# Reading a minibinder interface, substitution by substitution

Our target was a DUF3783 domain-containing protein from Neglectibacter timonensis: MSVPTILLYEIDPQKESRLKLLCLALKIKVRQVKKEEYQETLAALCGMEPLLGGLYSGSELGEEMLVMANFPTRLLEAFLQKYRRKKLAPIALKAVLTETNLRWDSLQLHEELKREHEEMHGVEKG

We started from this 91-residue minibinder: MSLEEKVKKEVSKVVRKQFQDDSLELELLALMLPEEAPKDRKTVPGLFRVRKPGGELDINMTVRIPKAFVEAIKKDQPPSGENIMQSILKN

Here is the predicted structure of the unmutated complex.
């Protein structure tokens, strides 16, 4: 029942256009998340709940980010394969929508992804 | 069974459910232990290689693992109702 969805944040416009075509071919719903929506829950942005309608006026994330929701393995394989074939520069911050983060907003998610990156660099060195 | 093997086993169940694919194979590449993490954090990161046998999926994924999940596993108790965030995918 759940529709595969991808949330895009602050993606370079040329890369974004190519991503939207890739997603169209794979029947992935795309939402280009606006800064004003950064305090909506991820669930609302994915269409699982109504938007609250708040207007965030703070800073941008400052980097590209994407969220994948309701991706079965076959779709994830196809998405990554097509992405690689398009020779697009990687998007460093990628997340999967889960029961843990579906109630978070985009600002919380971004902060956690940055922190995980720092923590995993420490673990990898060890 | 080592703690790492037990954690991999339980995280594999969660990841397989998340992607609706019981065939996914996980390899634990690195794990921060609860005692190594800042005291105010409720989760620890684990880095996993996730593969689909006979397929093309072969990625690294960072999984946030609740400290309580790891502690239950140390005690040979089933981890209760915990959700795990998958946050980083490498091609």
């Amino acid at each position: 029942m759940s529709v595969p969805t991808i949330l895009l944040y602050e993606i370079d416009p040329q890369k974004e256009s190519r991503l939207k075509l890739l997603c169209l071919a794979l029947k992935i719903k795309v939402r280009q998340v606006k800064k004003e929506e950064y305090q909506e829950t991820l669930a609302a942005l994915c269409g699982m709940e109504p938007l609250l309608g708040g207007l965030y006026s703070g800073s941008e994330l400052g980097e590209e980010m994407l969220v994948m929701a309701n991706f079965p393995t076959r779709l994830l394989e196809a998405f990554l394969q097509k992405y690689r074939r398009k020779k697009l520069a990687p998007i460093a911050l990628k997340a999967v929508l889960t029961e843990t983060n579906l109630r978070w907003d985009s600002l919380q998610l971004h902060e956690e992804l940055k922190r995980e990156h720092e923590e995993m660099h420490g673990v990898e060195k060890g | 069974m080592s703690l790492e093997e037990k954690v991999k086993k339980e995280v594999s169940k969660v990841v397989r459910k998340q992607f609706q694919d019981d065939s996914l194979e996980l390899e634990l590449l690195a794990l921060m232990l609860p005692e190594e993490a800042p005291k105010d954090r409720k989760t620890v990161p684990g880095l996993f290689r996730v593969r689909k046998p006979g397929g093309e999926l072969d990625i690294n994924m960072t999984v946030r693992i609740p400290k309580a999940f790891v502690e239950a596993i140390k005690k040979d108790q089933p981890p209760s109702g915990e959700n795990i965030m998958q946050s980083i995918l490498k091609n």

Let's get our bearings. On the target, the site included a strand carrying K94 and V96, a loop running through T98 and T100, and two helical stretches, one with T73, L76 and E77, the other with the acidic E112, E116 and E119. Keep in mind that every structure and binding outcome here was computed, and none was measured.

## 1. T62N

Against the starting sequence, T62N lost heavily on predicted affinity. The binder's threonine had rested against target E116 and M120, and with asparagine the complex could not be modelled reliably. Perhaps the longer, more polar amide fitted that spot poorly.

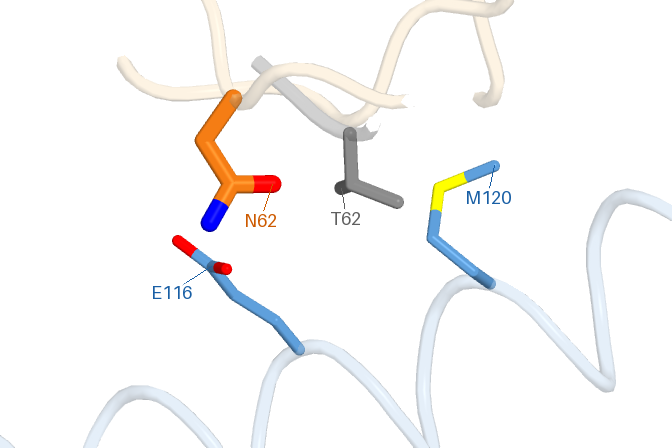
T62N overlaid on the earlier pose near target E116 and M120, with the old side chain gray, the new one orange and target residues blue. These views use one predicted model apiece and draw its polar contacts as dashes; some don't hold up in repeat predictions, and the text doesn't count them.

## 2. L57H

With L57H, the binder was expected to bind far worse. This loop leucine had leaned on target L76 and E77, its backbone hydrogen-bonding to E77. Histidine gave no dependable placement, which suggests that a polar ring was a poor partner for the target's leucine.

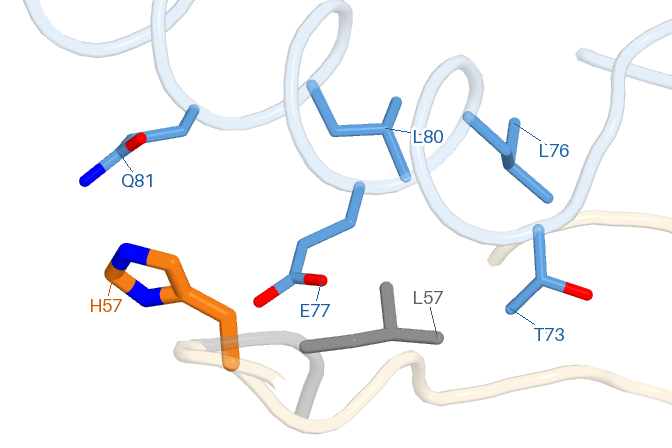
L57H beside target L76, E77 and L80.

## 3. L89I

With L89I, predicted affinity stayed about where it was. Leucine, in the binder's fourth strand, had packed against target M68 and made a backbone hydrogen bond to target K94. Isoleucine only grazed both, so the contacts don't explain the tie. The parent sequence, our best so far, stayed unchanged.

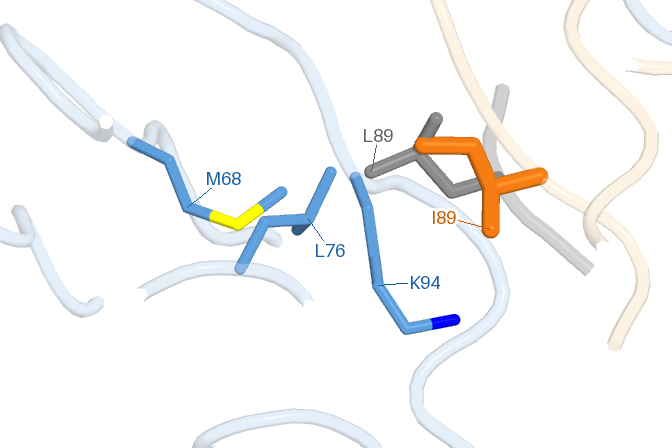
L89I among target M68, L76 and K94.

## 4. L31H+I84Y

For L31H+I84Y, the computed result was a large loss of binding. Binder L31 had only brushed target V123, and binder I84 target T98 and T100, yet the variant had no convincing bound arrangement. We can't say which substitution was responsible.

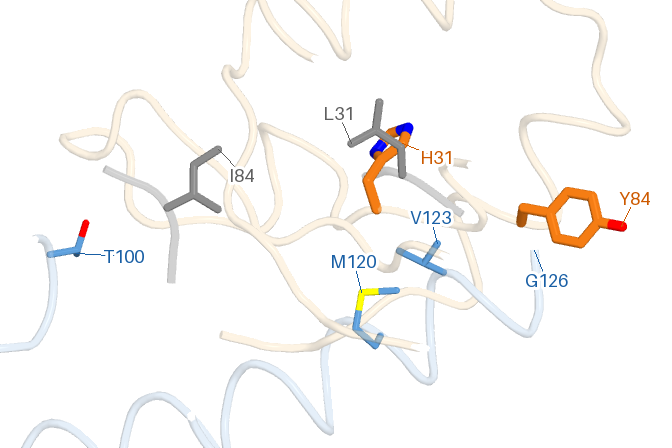
L31H+I84Y overlaid on the earlier pose, with target T100 and V123.

## 5. S87F

Against the parent sequence, S87F won by a wide margin on predicted affinity. Serine, in the binder's fourth strand, had made only glancing contacts. Phenylalanine lay against target V96 and T98, and its backbone hydrogen-bonded to that of V96. The ring plausibly buried nonpolar surface while helping the two strands pair. This variant became the parent sequence.

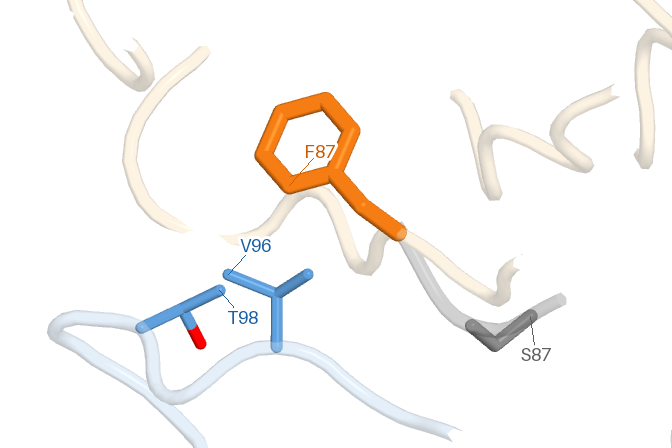
S87F with target V96 and T98, the old binder overlaid on the new pose.

## 6. F19I+F87M

With F19I+F87M, the binder was predicted to bind far worse. F19, in the binder's first helix, had touched target L76 and made backbone hydrogen bonds to target T73, while binder F87 had covered target V96 and T98. No reliable complex emerged. Either ring may have mattered, but they were removed together.

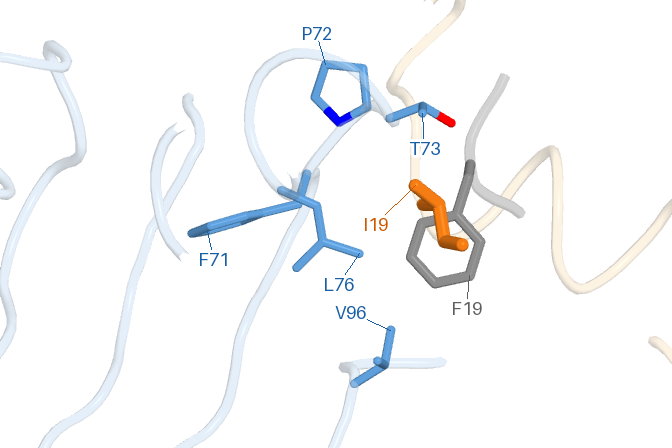
F19I overlaid on the earlier pose near target T73, L76 and V96.

## 7. V11I+Q86M

With V11I+Q86M, modelled affinity fell sharply. Binder position 11 had no lasting target contact either way. Binder Q86 had rested on target W104, whereas methionine took up packing and backbone pairing with target V96. Notice that binder F87 lost those very contacts, along with target T98. That suggests an unfavorable slip of the strand, though neither substitution was tested alone.

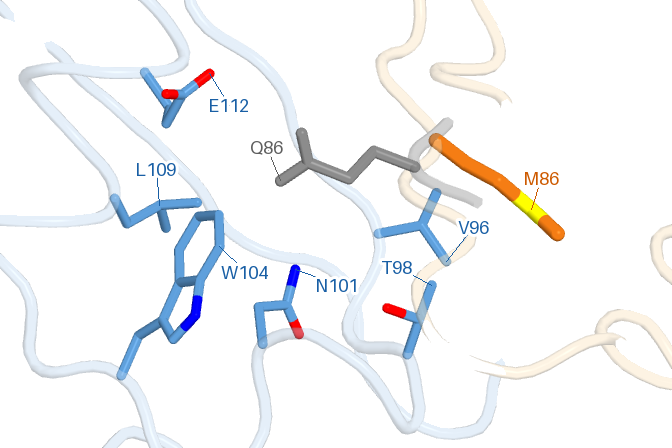
Q86M with target V96, T98 and W104.

## 8. G55S

For G55S, predicted binding came out level with the parent sequence. The loop glycine had scarcely reached target E77, and serine hydrogen-bonded to it. But binder K52, E56 and L57 each lost some packing, possibly cancelling the benefit. Glycine stayed.

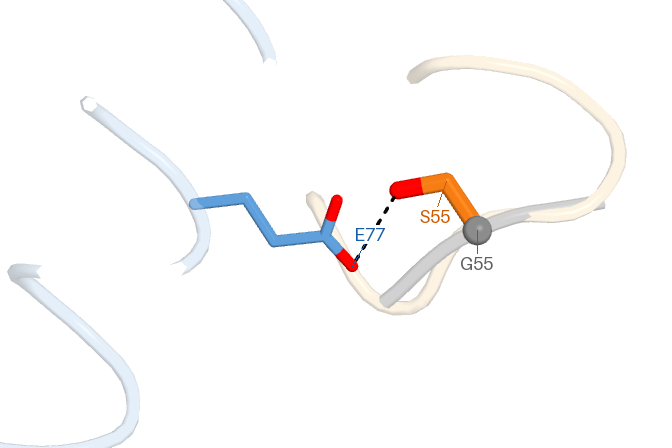
G55S next to target E77.

## 9. I84N

I84N beat the parent sequence on computed affinity. Isoleucine had hardly met target T100, while asparagine made a backbone hydrogen bond to it. Next door, the backbone of binder M85 gained bonds to target T98 and T100, and binder Q86 gained one to target E112. The polar residue may have let the two loops settle together. I84N was carried forward alongside S87F.

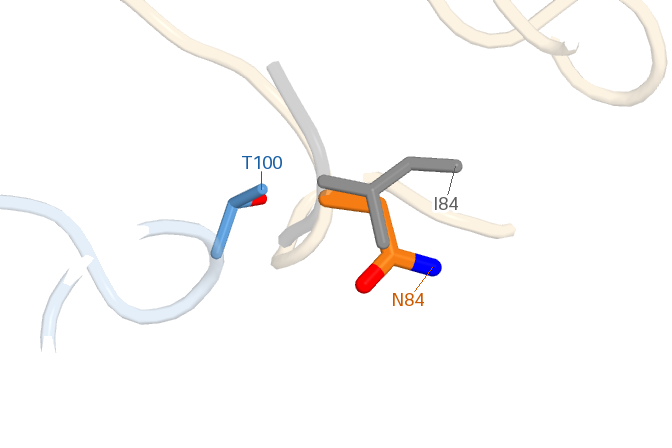
I84N next to target T100.

## 10. M85S

With M85S, the binder was expected to bind much less well. Methionine had bonded to target T98 and T100 through its backbone, and the serine variant could not be placed with confidence. Serine has the same backbone groups, so those contacts alone don't explain it. Perhaps the larger side chain had supported the loop's shape.

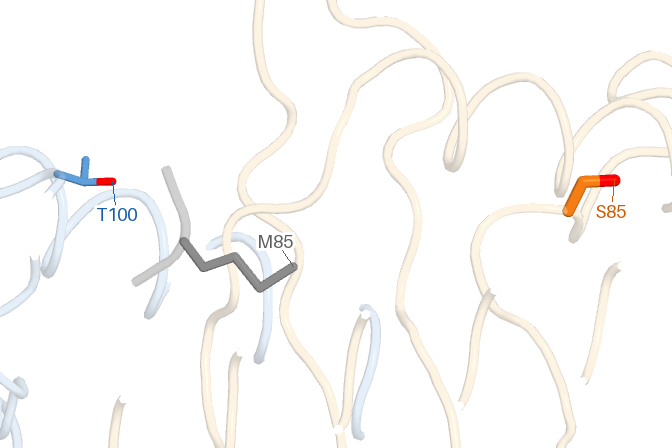
M85S overlaid on the earlier pose beside target T100.

## 11. L24F+L47F

With L24F+L47F, predicted affinity dropped steeply. The phenylalanines kept the leucines' partners, target T73 and M120 respectively. However, binder F19 and K52 lost contacts with target T73, and binder P45 lost target M120. Despite some new packing elsewhere, one or both rings may have crowded their neighbors.

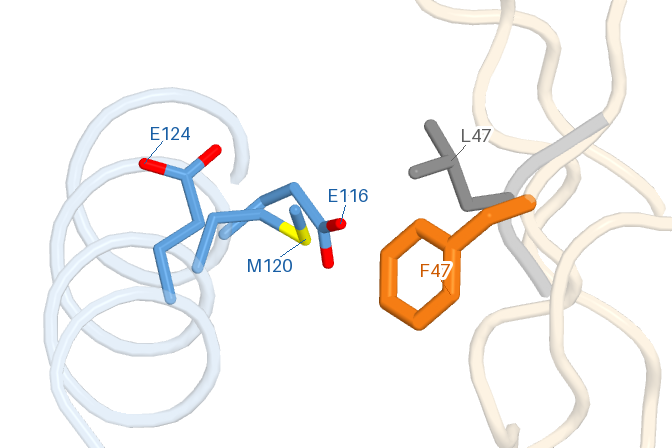
L47F with target E116, M120 and E124.

## 12. Q18H+R64M

For Q18H+R64M, the modelled result was a gain in binding. In the binder's first helix, glutamine had touched target V96 and hydrogen-bonded to the backbone of target L97; histidine lay against target V96 and T98. In its third strand, arginine's salt bridges to target E112, E116 and E119 gave way to methionine packing against E116. Binder F19 also lost its bonds to target T73.

How could that be a gain? Salt bridges carry a cost in shedding water, so packing may have compensated, but we can't credit either substitution separately. Both entered the parent sequence.

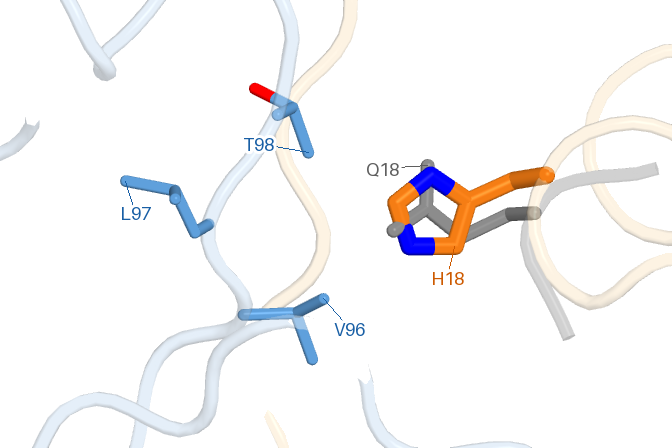
Q18H beside target V96, L97 and T98.

## 13. N91F

Against the parent sequence, N91F tied on predicted affinity. The binder's terminal asparagine had touched target P90 and hydrogen-bonded to target K94. Phenylalanine reached a largely hydrophobic patch including target M68, F79, L80 and Y83. The cost of pinning down a chain end may have offset that extra packing. Asparagine was retained.

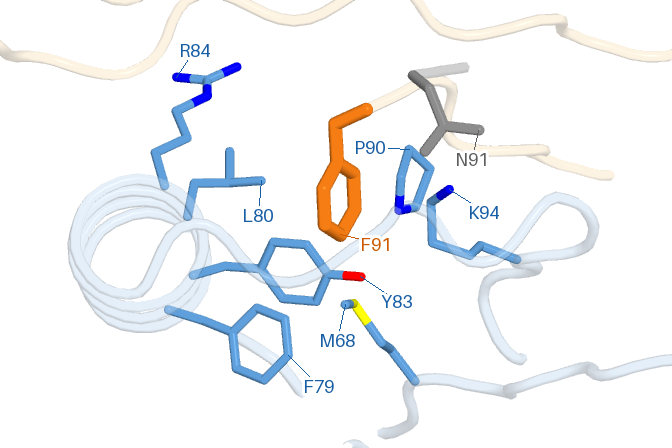
N91F among target M68, F79, L80, Y83 and K94.

## 14. I88D

With I88D, the binder was predicted to bind worse. Isoleucine, in the fourth strand, had sat against target L113 and E116. Aspartate kept those contacts and hydrogen-bonded to target H117, but put a negative charge beside target E116. Repulsion probably outweighed the new bond.

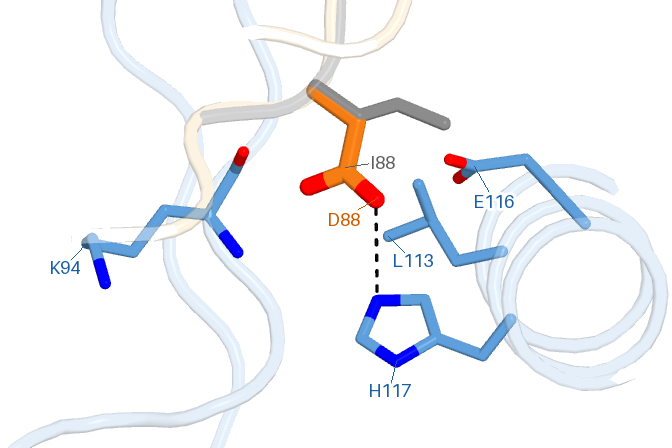
I88D with target L113, E116 and H117.

## 15. T62A

With T62A, computed affinity held roughly steady. Alanine lost threonine's hydrogen bond to target E116 but still packed there. Recall the large predicted loss with asparagine, in an earlier background: compactness seems to have mattered more here than hydrogen bonding. The parent sequence kept threonine.

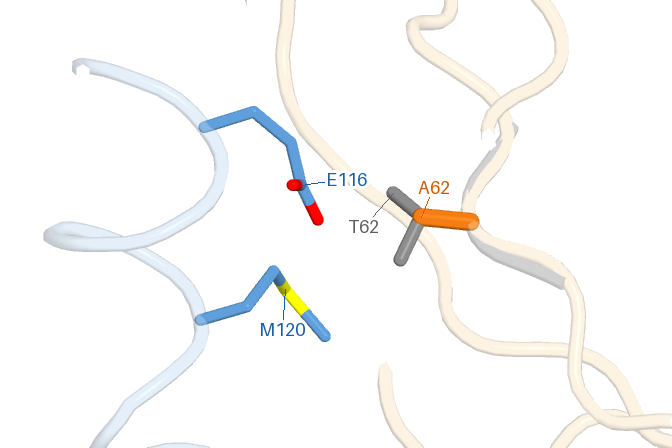
T62A near target E116 and M120.

## 16. A30G+L31F

For A30G+L31F, predicted binding was on a par with the parent sequence. In the binder's first strand, alanine had rested on target V123 and leucine had skimmed it. Neither replacement held a steady contact, suggesting that this edge contributed little. The pair was not kept.

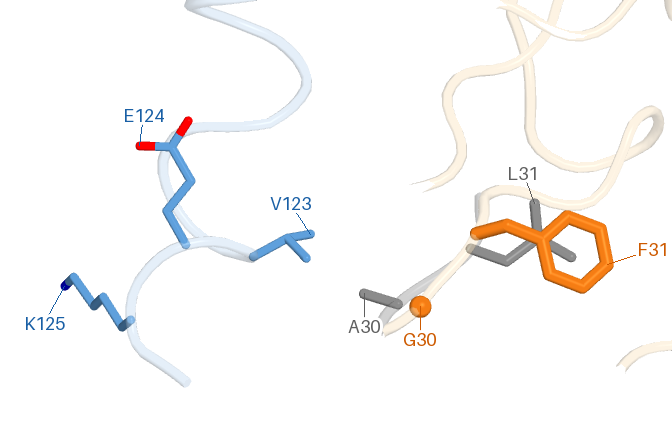
A30G+L31F with target V123, E124 and K125.

## What this target wants from a binder

The best design carried Q18H+R64M+I84N+S87F and was predicted to bind far better than the start, with a confidently modelled interface.

Here is its sequence: MSLEEKVKKEVSKVVRKHFQDDSLELELLALMLPEEAPKDRKTVPGLFRVRKPGGELDINMTVMIPKAFVEAIKKDQPPSGENNMQFILKN

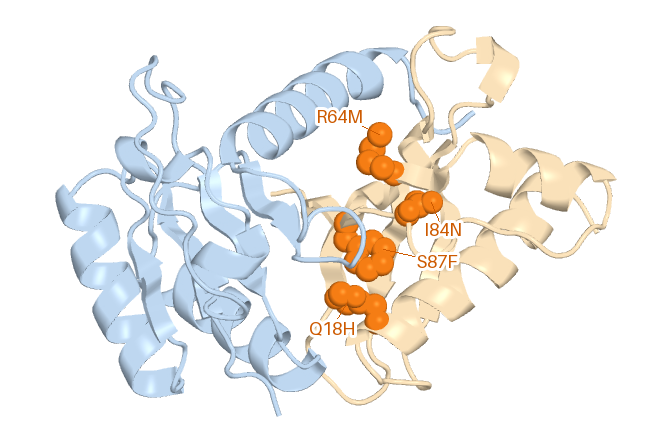
The final complex, with the target pale blue, the binder pale orange and side chains that differ from the start as orange spheres.

So what should we take away? The predictions favored a binder strand paired with target K94 and V96, with phenylalanine at binder position 87 covering target V96 and T98, and a nonpolar residue at binder position 88 against target L113 and E116. In the binder's preceding loop, they favored asparagine at 84 and methionine at 85, whose backbones bonded to the target's loop.

Elsewhere on the binder, they favored leucine at 57 against target L76, a compact residue at 62, and H18 with M64 as a pair. Binder F19, L24, L47 and Q86 looked worth keeping, though each was changed only alongside another residue.

Finally, the predictions argued against an acid beside target E116, histidine at binder position 57, asparagine at 62, serine at 85, and rings at both 24 and 47. An added hydrogen bond or a larger contact patch did not by itself guarantee better predicted binding.